# Reading a nanobody interface on the phosphohistidine phosphatase SixA, one substitution at a time

The target is SixA, a phosphohistidine phosphatase from Pseudomonadota.

Target sequence: MPDTQLVKNVILWRHADAELCAPGQTDMARPLTAKGLKQSRAMAQWLQQYLPKNTVVLVSPALRALQTAEALNGKVIIEDVFQPDTRLTEVLAYLHQHTAENVLIVGHQPWLGELVAALLCLGDTPAVSVKKGAVWWLRLRQQGGSTYQLFSVQTPQLLD

Starting nanobody, numbered sequentially along the chain shown: DVQLVESGGGLVNPGGSLRLSCAASGREVGFLPLGWFRQAPGKEREFVVAIRVSGTTIDAVSLEGRFTISRDNAKNTVYLQINSLRPEDTAVYYCASTVFFGPNPTPGPSDFEYWGQGTLVTVSS

Here is the predicted structure of the unmutated complex.
Amino acid sequence: MPDTQLVKNVILWRHADAELCAPGQTDMARPLTAKGLKQSRAMAQWLQQYLPKNTVVLVSPALRALQTAEALNGKVIIEDVFQPDTRLTEVLAYLHQHTAENVLIVGHQPWLGELVAALLCLGDTPAVSVKKGAVWWLRLRQQGGSTYQLFSVQTPQLLD
Amino acid sequence: DVQLVESGGGLVNPGGSLRLSCAASGREVGFLPLGWFRQAPGKEREFVVAIRVSGTTIDAVSLEGRFTISRDNAKNTVYLQINSLRPEDTAVYYCASTVFFGPNPTPGPSDFEYWGQGTLVTVSS
């Protein structure tokens, strides 16, 4: 029987602006730009005003995601399932089994946009554009239900 | 798991300098917040300095900037440069790592999950 215990707030944060790969550098080691660091701080300030108590922060192992999340100045959990090349089905399975009431996930396109579309039941995989540094905040409509609504979208550009 | 091994401790004269090393394995130092703590005889561990994943450093204000952290990603090693040594700097120095620093402005030992075994620095009186 499926577990009906769903995460109430799914808060999705795409890593901020990142450097291109340097010669010999792996994609995982790409750091944020100076602009990306500013974007992360602005978004972290906004998130800190509104994040629910007890939000578990889950972060991709990629350096650009780690640097983005570091602006929150809090504890994070690094999960390989949120790596850049992950599949939507793996992310959904992780979320279905997760027991926290509220999660903030720092991750990557395209799977962040796919996750938004899946949780909002938008049908075929439409092109949901999650901009660098942006937050897409999804919330269950009802306790014990399975339908999410879009609660908020915030971008670094609106805060600068 | 992260494993941390300190080295470079020893006996030094007051006013001297010393560089400690912390060799890491299990993860790359560029992907970890790392810090240095010390413990004098009969005292609790106290924060010295740390470096965040962003490269930003956090220093214990009471130590007056005499302690500098750096990292060498090619060697997977973090360093502690200690200048203008004083007898009260005599302590076991520990390298530590965590996922993130807590919300407190000065990290405490409970904010760190992984610890080295320590290296002794003795400043002659």

Every structure, contact and binding effect described here was computed, not measured.

## CDR2 and the tip of CDR3

Trial 1 put threonine in place of Ser54, in the nanobody's CDR2. Ser54 hydrogen-bonded to the target's Glu70 through both its backbone and its side chain. The substitution was predicted to leave affinity about where it was, so the parent stayed the starting design. Thr54 kept both kinds of hydrogen bond and added contacts with the target's Leu37 and Gln67. The extra methyl group probably accounts for the added contact, though it brought no predicted gain here.

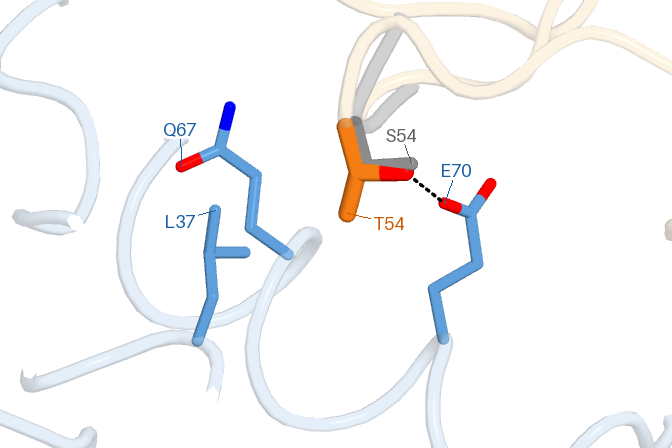
Threonine in place of Ser54 is shown with the old side chain in gray, the new one in orange and the target's Leu37, Gln67 and Glu70 in blue. These views use one predicted model apiece and draw its polar contacts as dashes; only those that persist from model to model count as bonds in the text.

Trial 2 placed glycine in place of Pro103, in CDR3. The proline made only slight contact with the target's Asn73. The variant was a far better predicted binder and became the parent. Gly103 itself touched Asn73 as lightly as the proline had, but the neighboring Gly102 now formed a backbone-to-backbone hydrogen bond with the target's Gly74. A likely reason is that glycine freed the loop from proline's rigidity.

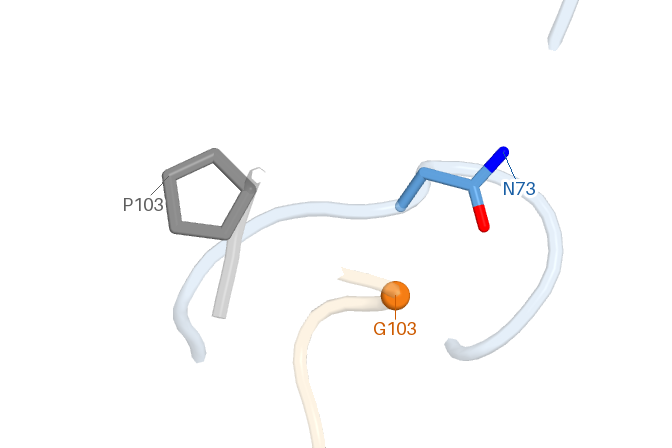
Glycine in place of Pro103 is shown near the target's Asn73, with the old binder laid onto the new pose.

Trial 3 brought back threonine in place of Ser54, now paired with glycine in place of Asn104 in CDR3. Ser54 still held Glu70 as before, while Asn104 had no steady contact with the target. The pair was predicted to weaken binding by a wide margin, and the parent was kept. Thr54 again kept its hydrogen bonds to Glu70 and reached Leu37 and Gln67, but the bond between Gly102 and the target's Gly74 disappeared. One more glycine may have left the loop too flexible to hold it. The pair doesn't isolate that effect, although threonine alone had been neutral in the starting design.

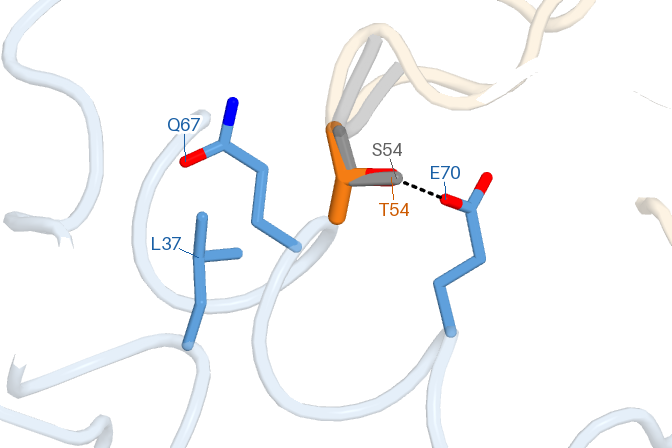
Threonine in place of Ser54 is shown with the target's Leu37, Gln67 and Glu70.

## The CDR1 loop

Trial 4 made two substitutions in CDR1: isoleucine in place of Val29 and isoleucine in place of Gly30. Val29 had no steady contact with the target, and Gly30 only grazed its Leu63. Together they were predicted to strengthen binding, and the variant became the parent. Ile30 now rested against the target's Ala29 and Leu63, while Ile29 still made no steady contact. Added greasy surface at position 30 is a plausible reason, but the two changes were not separated.

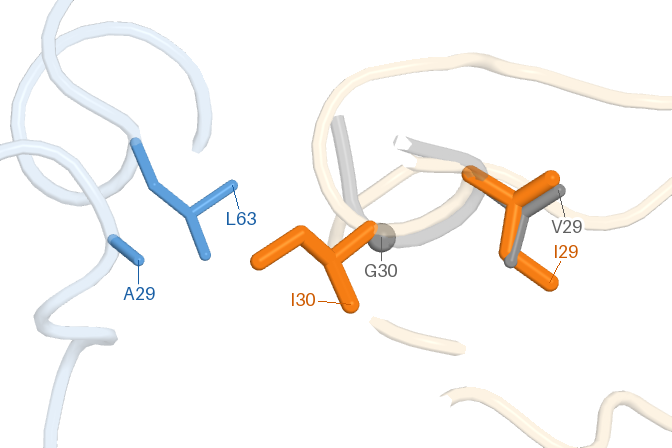
Isoleucine in place of Val29 and isoleucine in place of Gly30 are shown with the target's Ala29 and Leu63.

## Arg52, Val53 and Ser54 in CDR2

Trial 5 combined proline in place of Val53 with methionine in place of Gly103. Val53 lay against the target's Leu66 and Gln67, and its backbone hydrogen-bonded to Gln67 and Glu70. Gly103 made little contact with Asn73. The predicted effect was strongly negative, and the parent stood. The complex could not be modelled with confidence, so there are no new contacts to read. Proline's rigid ring may suit a position that bonds through its backbone poorly, but methionine could share the blame.

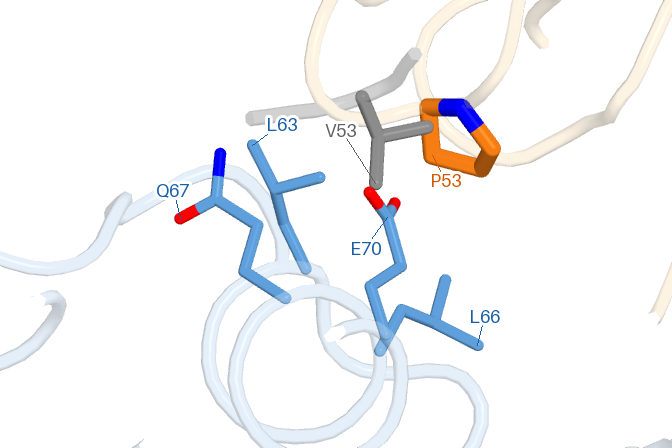
Proline in place of Val53 is shown with the target's Leu63, Leu66, Gln67 and Glu70.

Trial 6 tested a single substitution, glycine in place of Ser54, whose backbone and side chain both bonded to the target's Glu70. It was predicted to bind far worse, leaving the parent unchanged. Gly54 kept the backbone hydrogen bond but, having no side chain, lost the other. That loss is the likeliest reason, since threonine, which keeps the hydroxyl, had been tolerated on its own.

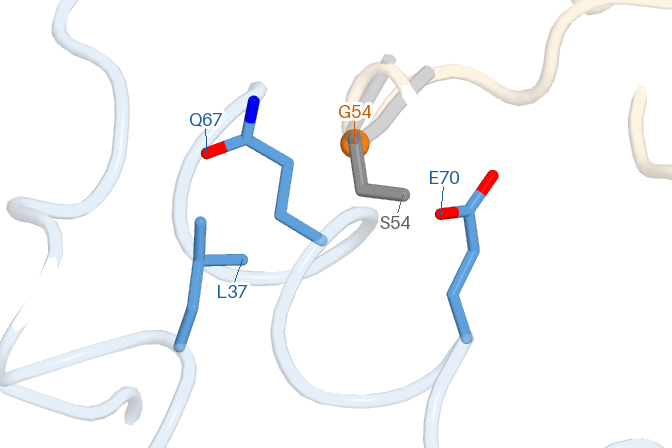
Glycine in place of Ser54 is shown with the target's Leu37, Gln67 and Glu70.

Trial 7 put tyrosine in place of Arg52 and aspartate in place of Ser54. The arginine formed a salt bridge with the target's Glu70, and its side chain also hydrogen-bonded to Glu70's backbone and to Asn73. Ser54 bonded to Glu70 as well. This variant was expected to have greatly reduced affinity, and the parent was retained. No reliable pose emerged. The charges offer a reason: the pair removed a positive side chain facing Glu70 and added a negative one nearby. Their separate shares are unknown.

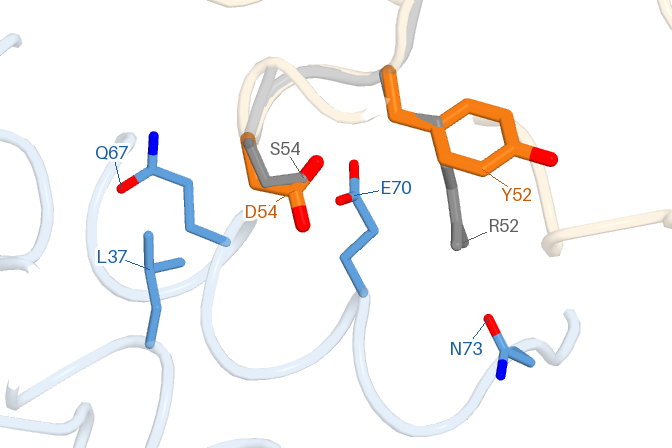
Tyrosine in place of Arg52 and aspartate in place of Ser54 are shown near the target's Leu37, Gln67, Glu70 and Asn73, with the variant laid onto the earlier design's pose.

Trial 8 tried lysine in place of Arg52, keeping the positive charge, along with glutamine in place of Gly103. The old residues were the arginine bound to the target's Glu70 and Asn73, and the glycine lightly touching Asn73. The pair was a far poorer predicted binder, so the parent did not change. Lys52 still touched Glu70 and hydrogen-bonded to Asn73, but the salt bridge and the bond to Glu70's backbone were gone. So was the bond between Gly102 and the target's Gly74. Lysine may not replace arginine's broader hydrogen-bonding group, though Gln103 may also have disturbed CDR3.

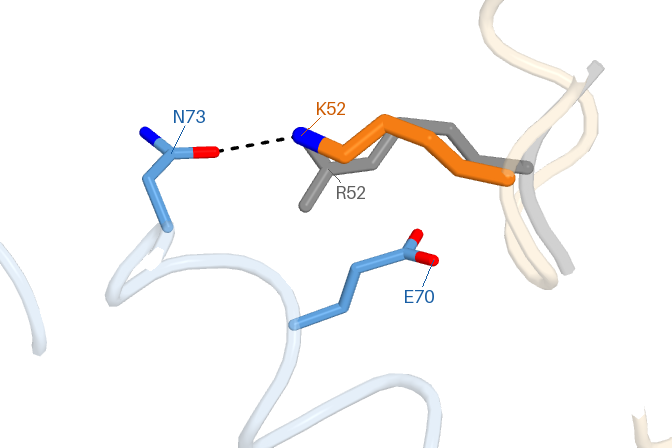
Lysine in place of Arg52 is shown with the target's Glu70 and Asn73.

Trial 9 isolated position 52, with histidine in place of Arg52 and its contacts to the target's Glu70 and Asn73. The substitution was predicted to weaken binding severely, and the parent remained. The model gave no dependable placement for the variant. Histidine is shorter than arginine and mostly uncharged at neutral pH, so it probably makes a weaker partner for Glu70.

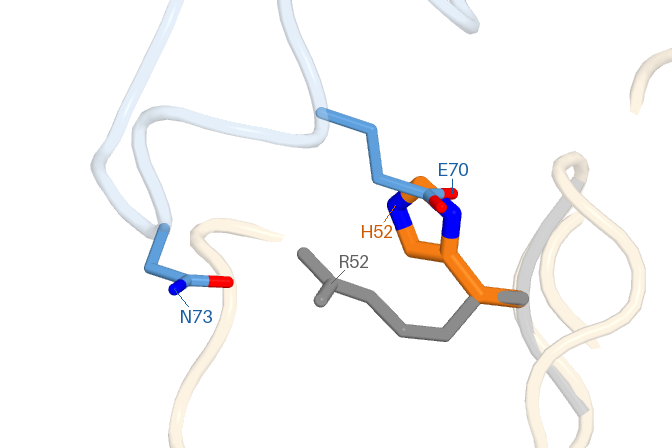
Histidine in place of Arg52 is shown near the target's Glu70 and Asn73, with the variant laid onto the earlier design's pose.

Trial 10 joined asparagine in place of Val53 to valine in place of Phe100 in CDR3. Val53 contacted the target's Leu66 and Gln67, with backbone hydrogen bonds to Gln67 and Glu70. Phe100 lay against Leu66, Glu70 and Val76. Affinity was expected to fall sharply, and the parent was kept. With no trustworthy pose, the contacts cannot explain the result. One substitution adds polarity beside Leu66 and the other removes an aromatic ring, so either might be responsible.

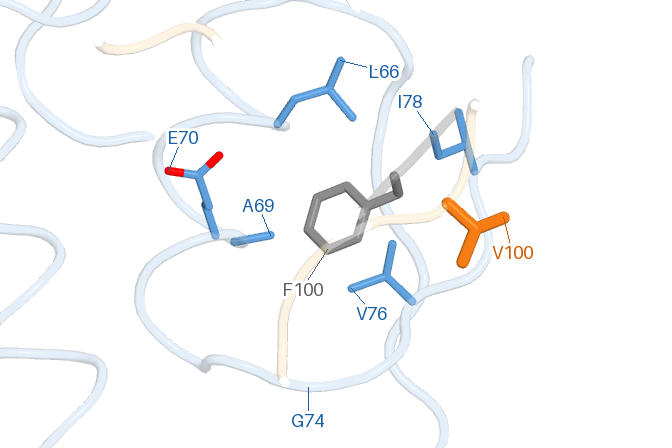
Valine in place of Phe100 is shown near the target's Leu66, Ala69, Glu70, Gly74, Val76 and Ile78, with the variant laid onto the earlier design's pose.

Trial 11 changed two neighbors, with serine in place of Arg52 and glutamine in place of Val53. That touched both the arginine's bonds to the target's Glu70 and Asn73 and the valine's contacts with Leu66 and Gln67. Binding was predicted to be far worse, and the parent held. Again the pose was too uncertain to interpret. Losing the positive charge opposite Glu70 is a likely contributor, but the pair leaves the valine's part open.

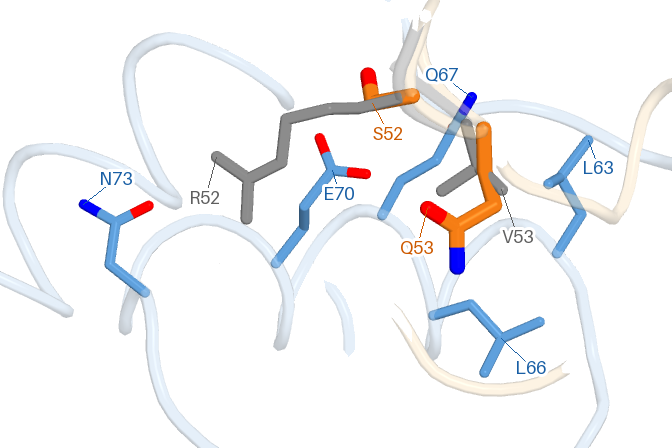
Serine in place of Arg52 and glutamine in place of Val53 are shown near the target's Leu63, Leu66, Gln67, Glu70 and Asn73, with the variant laid onto the earlier design's pose.

## CDR2 and CDR3 together

Trial 12 returned to threonine in place of Ser54, this time with glutamate in place of Val99 in CDR3. Ser54 bonded to the target's Glu70, and Val99 made slight contact with Ile78. The pair was predicted to bind better, and it became the parent. Thr54 kept the bonds to Glu70 and gained contact with Leu37 and Gln67, while Glu99 touched Ile78 no more than the valine had. The contacts don't show which substitution mattered.

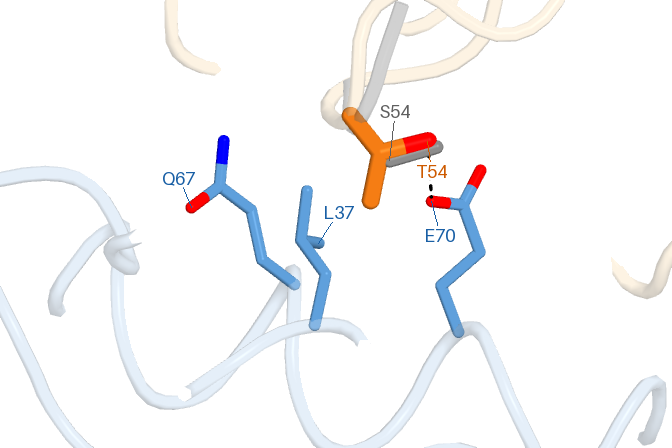
Threonine in place of Ser54 is shown with the target's Leu37, Gln67 and Glu70.

## CDR1 and the aromatic residues

Trial 13 placed valine in place of Ile30, which made light contact with the target's Ala29 and Leu63. No real change in affinity was predicted, and the parent was kept. Val30 still touched Leu63 lightly but no longer reached Ala29. The two side chains are similarly greasy, which may be why the swap mattered so little.

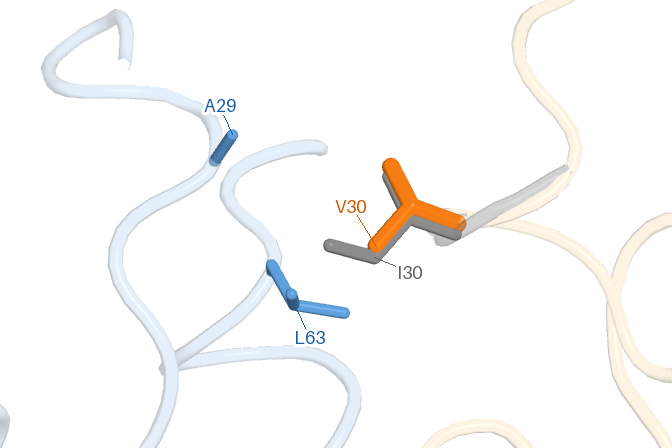
Valine in place of Ile30 is shown with the target's Ala29 and Leu63.

Trial 14 paired tryptophan in place of Ile30 with isoleucine in place of Phe100. Ile30 touched Ala29 and Leu63 lightly, whereas Phe100 lay against the target's Leu66, Ala69, Glu70 and Val76. The predicted effect was negative and large, so the parent stayed. No confident model of the complex resulted. Tryptophan's bulk and the lost aromatic ring are both possible causes.

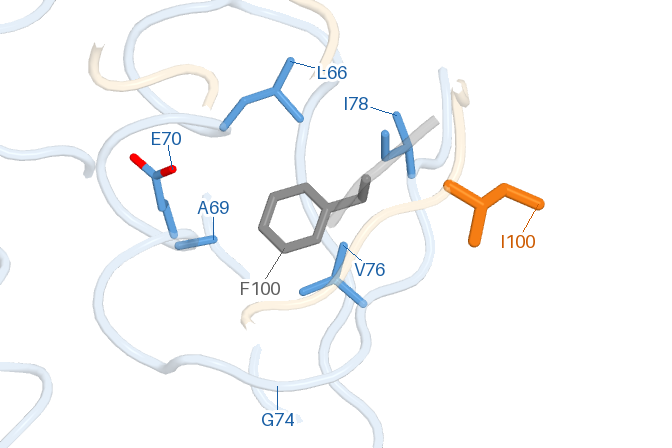
Isoleucine in place of Phe100 is shown near the target's Leu66, Ala69, Glu70, Gly74, Val76 and Ile78, with the variant laid onto the earlier design's pose.

Trial 15 put asparagine in place of Thr54 and glutamine in place of Glu99. Thr54 contacted the target's Leu37, Gln67 and Glu70 and hydrogen-bonded to Glu70, while Glu99 met Ile78 only slightly. The variant was a poorer predicted binder, and the parent was unchanged. Asn54 kept its hydrogen bonds to Glu70 but lost Leu37, and the nanobody's Val53 shifted off Leu66 and Gln67 toward Glu70. Asparagine's greater polarity may suit Leu37 less well, though Gln99 could have contributed.

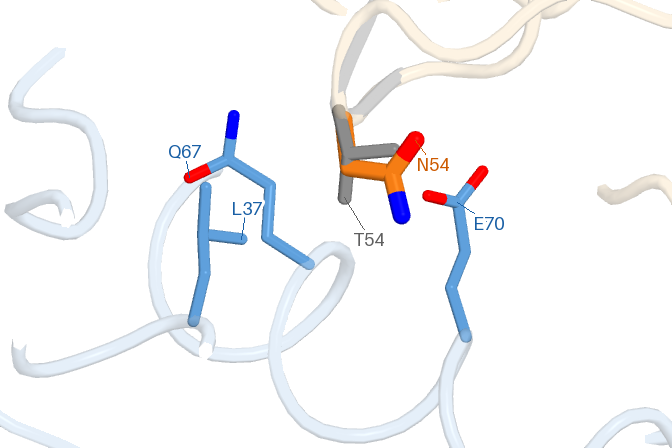
Asparagine in place of Thr54 is shown with the target's Leu37, Gln67 and Glu70.

Trial 16 combined arginine in place of Phe31 in CDR1 with tyrosine in place of Phe100. Phe31 lay against the target's Met28, Ala29 and Leu63, and Phe100 against Leu66, Ala69, Glu70 and Val76. The pair was predicted to weaken binding greatly, and the parent survived. The new contacts could not be modelled reliably. A charged side chain among Met28, Ala29 and Leu63 is a likely problem; the part played by tyrosine's added hydroxyl is unclear.

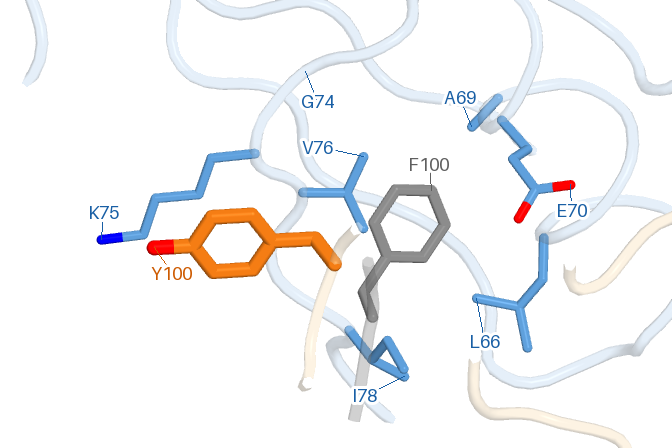
Tyrosine in place of Phe100 is shown with the target's Leu66, Ala69, Glu70, Gly74, Lys75, Val76 and Ile78.

The best design overall was therefore the variant from trial 12, a far better predicted binder than the start. It carries Ile29, Ile30, Thr54, Glu99 and Gly103.

Final nanobody: DVQLVESGGGLVNPGGSLRLSCAASGREIIFLPLGWFRQAPGKEREFVVAIRVTGTTIDAVSLEGRFTISRDNAKNTVYLQINSLRPEDTAVYYCASTEFFGGNPTPGPSDFEYWGQGTLVTVSS

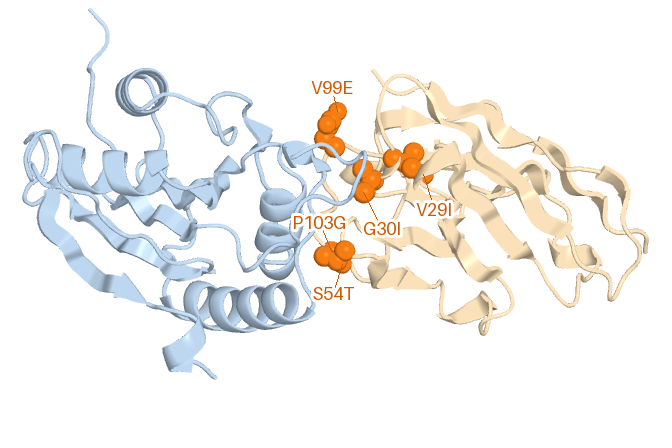
The whole final complex is shown with the target in pale blue, the nanobody in pale orange and the side chains that differ from the start as orange spheres.

## What this target wants from a binder

The predictions favor arginine at position 52, facing the target's Glu70 and Asn73. Every replacement tried was predicted to be much worse, including histidine alone; lysine was tested only in a pair. Position 54 favors a small side chain with a hydroxyl that can bond to Glu70. Serine and threonine both serve, while glycine is best avoided, and aspartate and asparagine did poorly in pairs.

Greasy side chains suit the rest of the contact surface: phenylalanine at 31 and 100, valine at 53, and isoleucine or valine at 30. The evidence for 31, 53 and 100 is less certain, because their replacements were always tested alongside another substitution. In CDR3, glycine at 103 is strongly favored over proline, and keeping Asn104 looks prudent. Glutamate at 99 is acceptable alongside Thr54, but its own contribution remains unknown.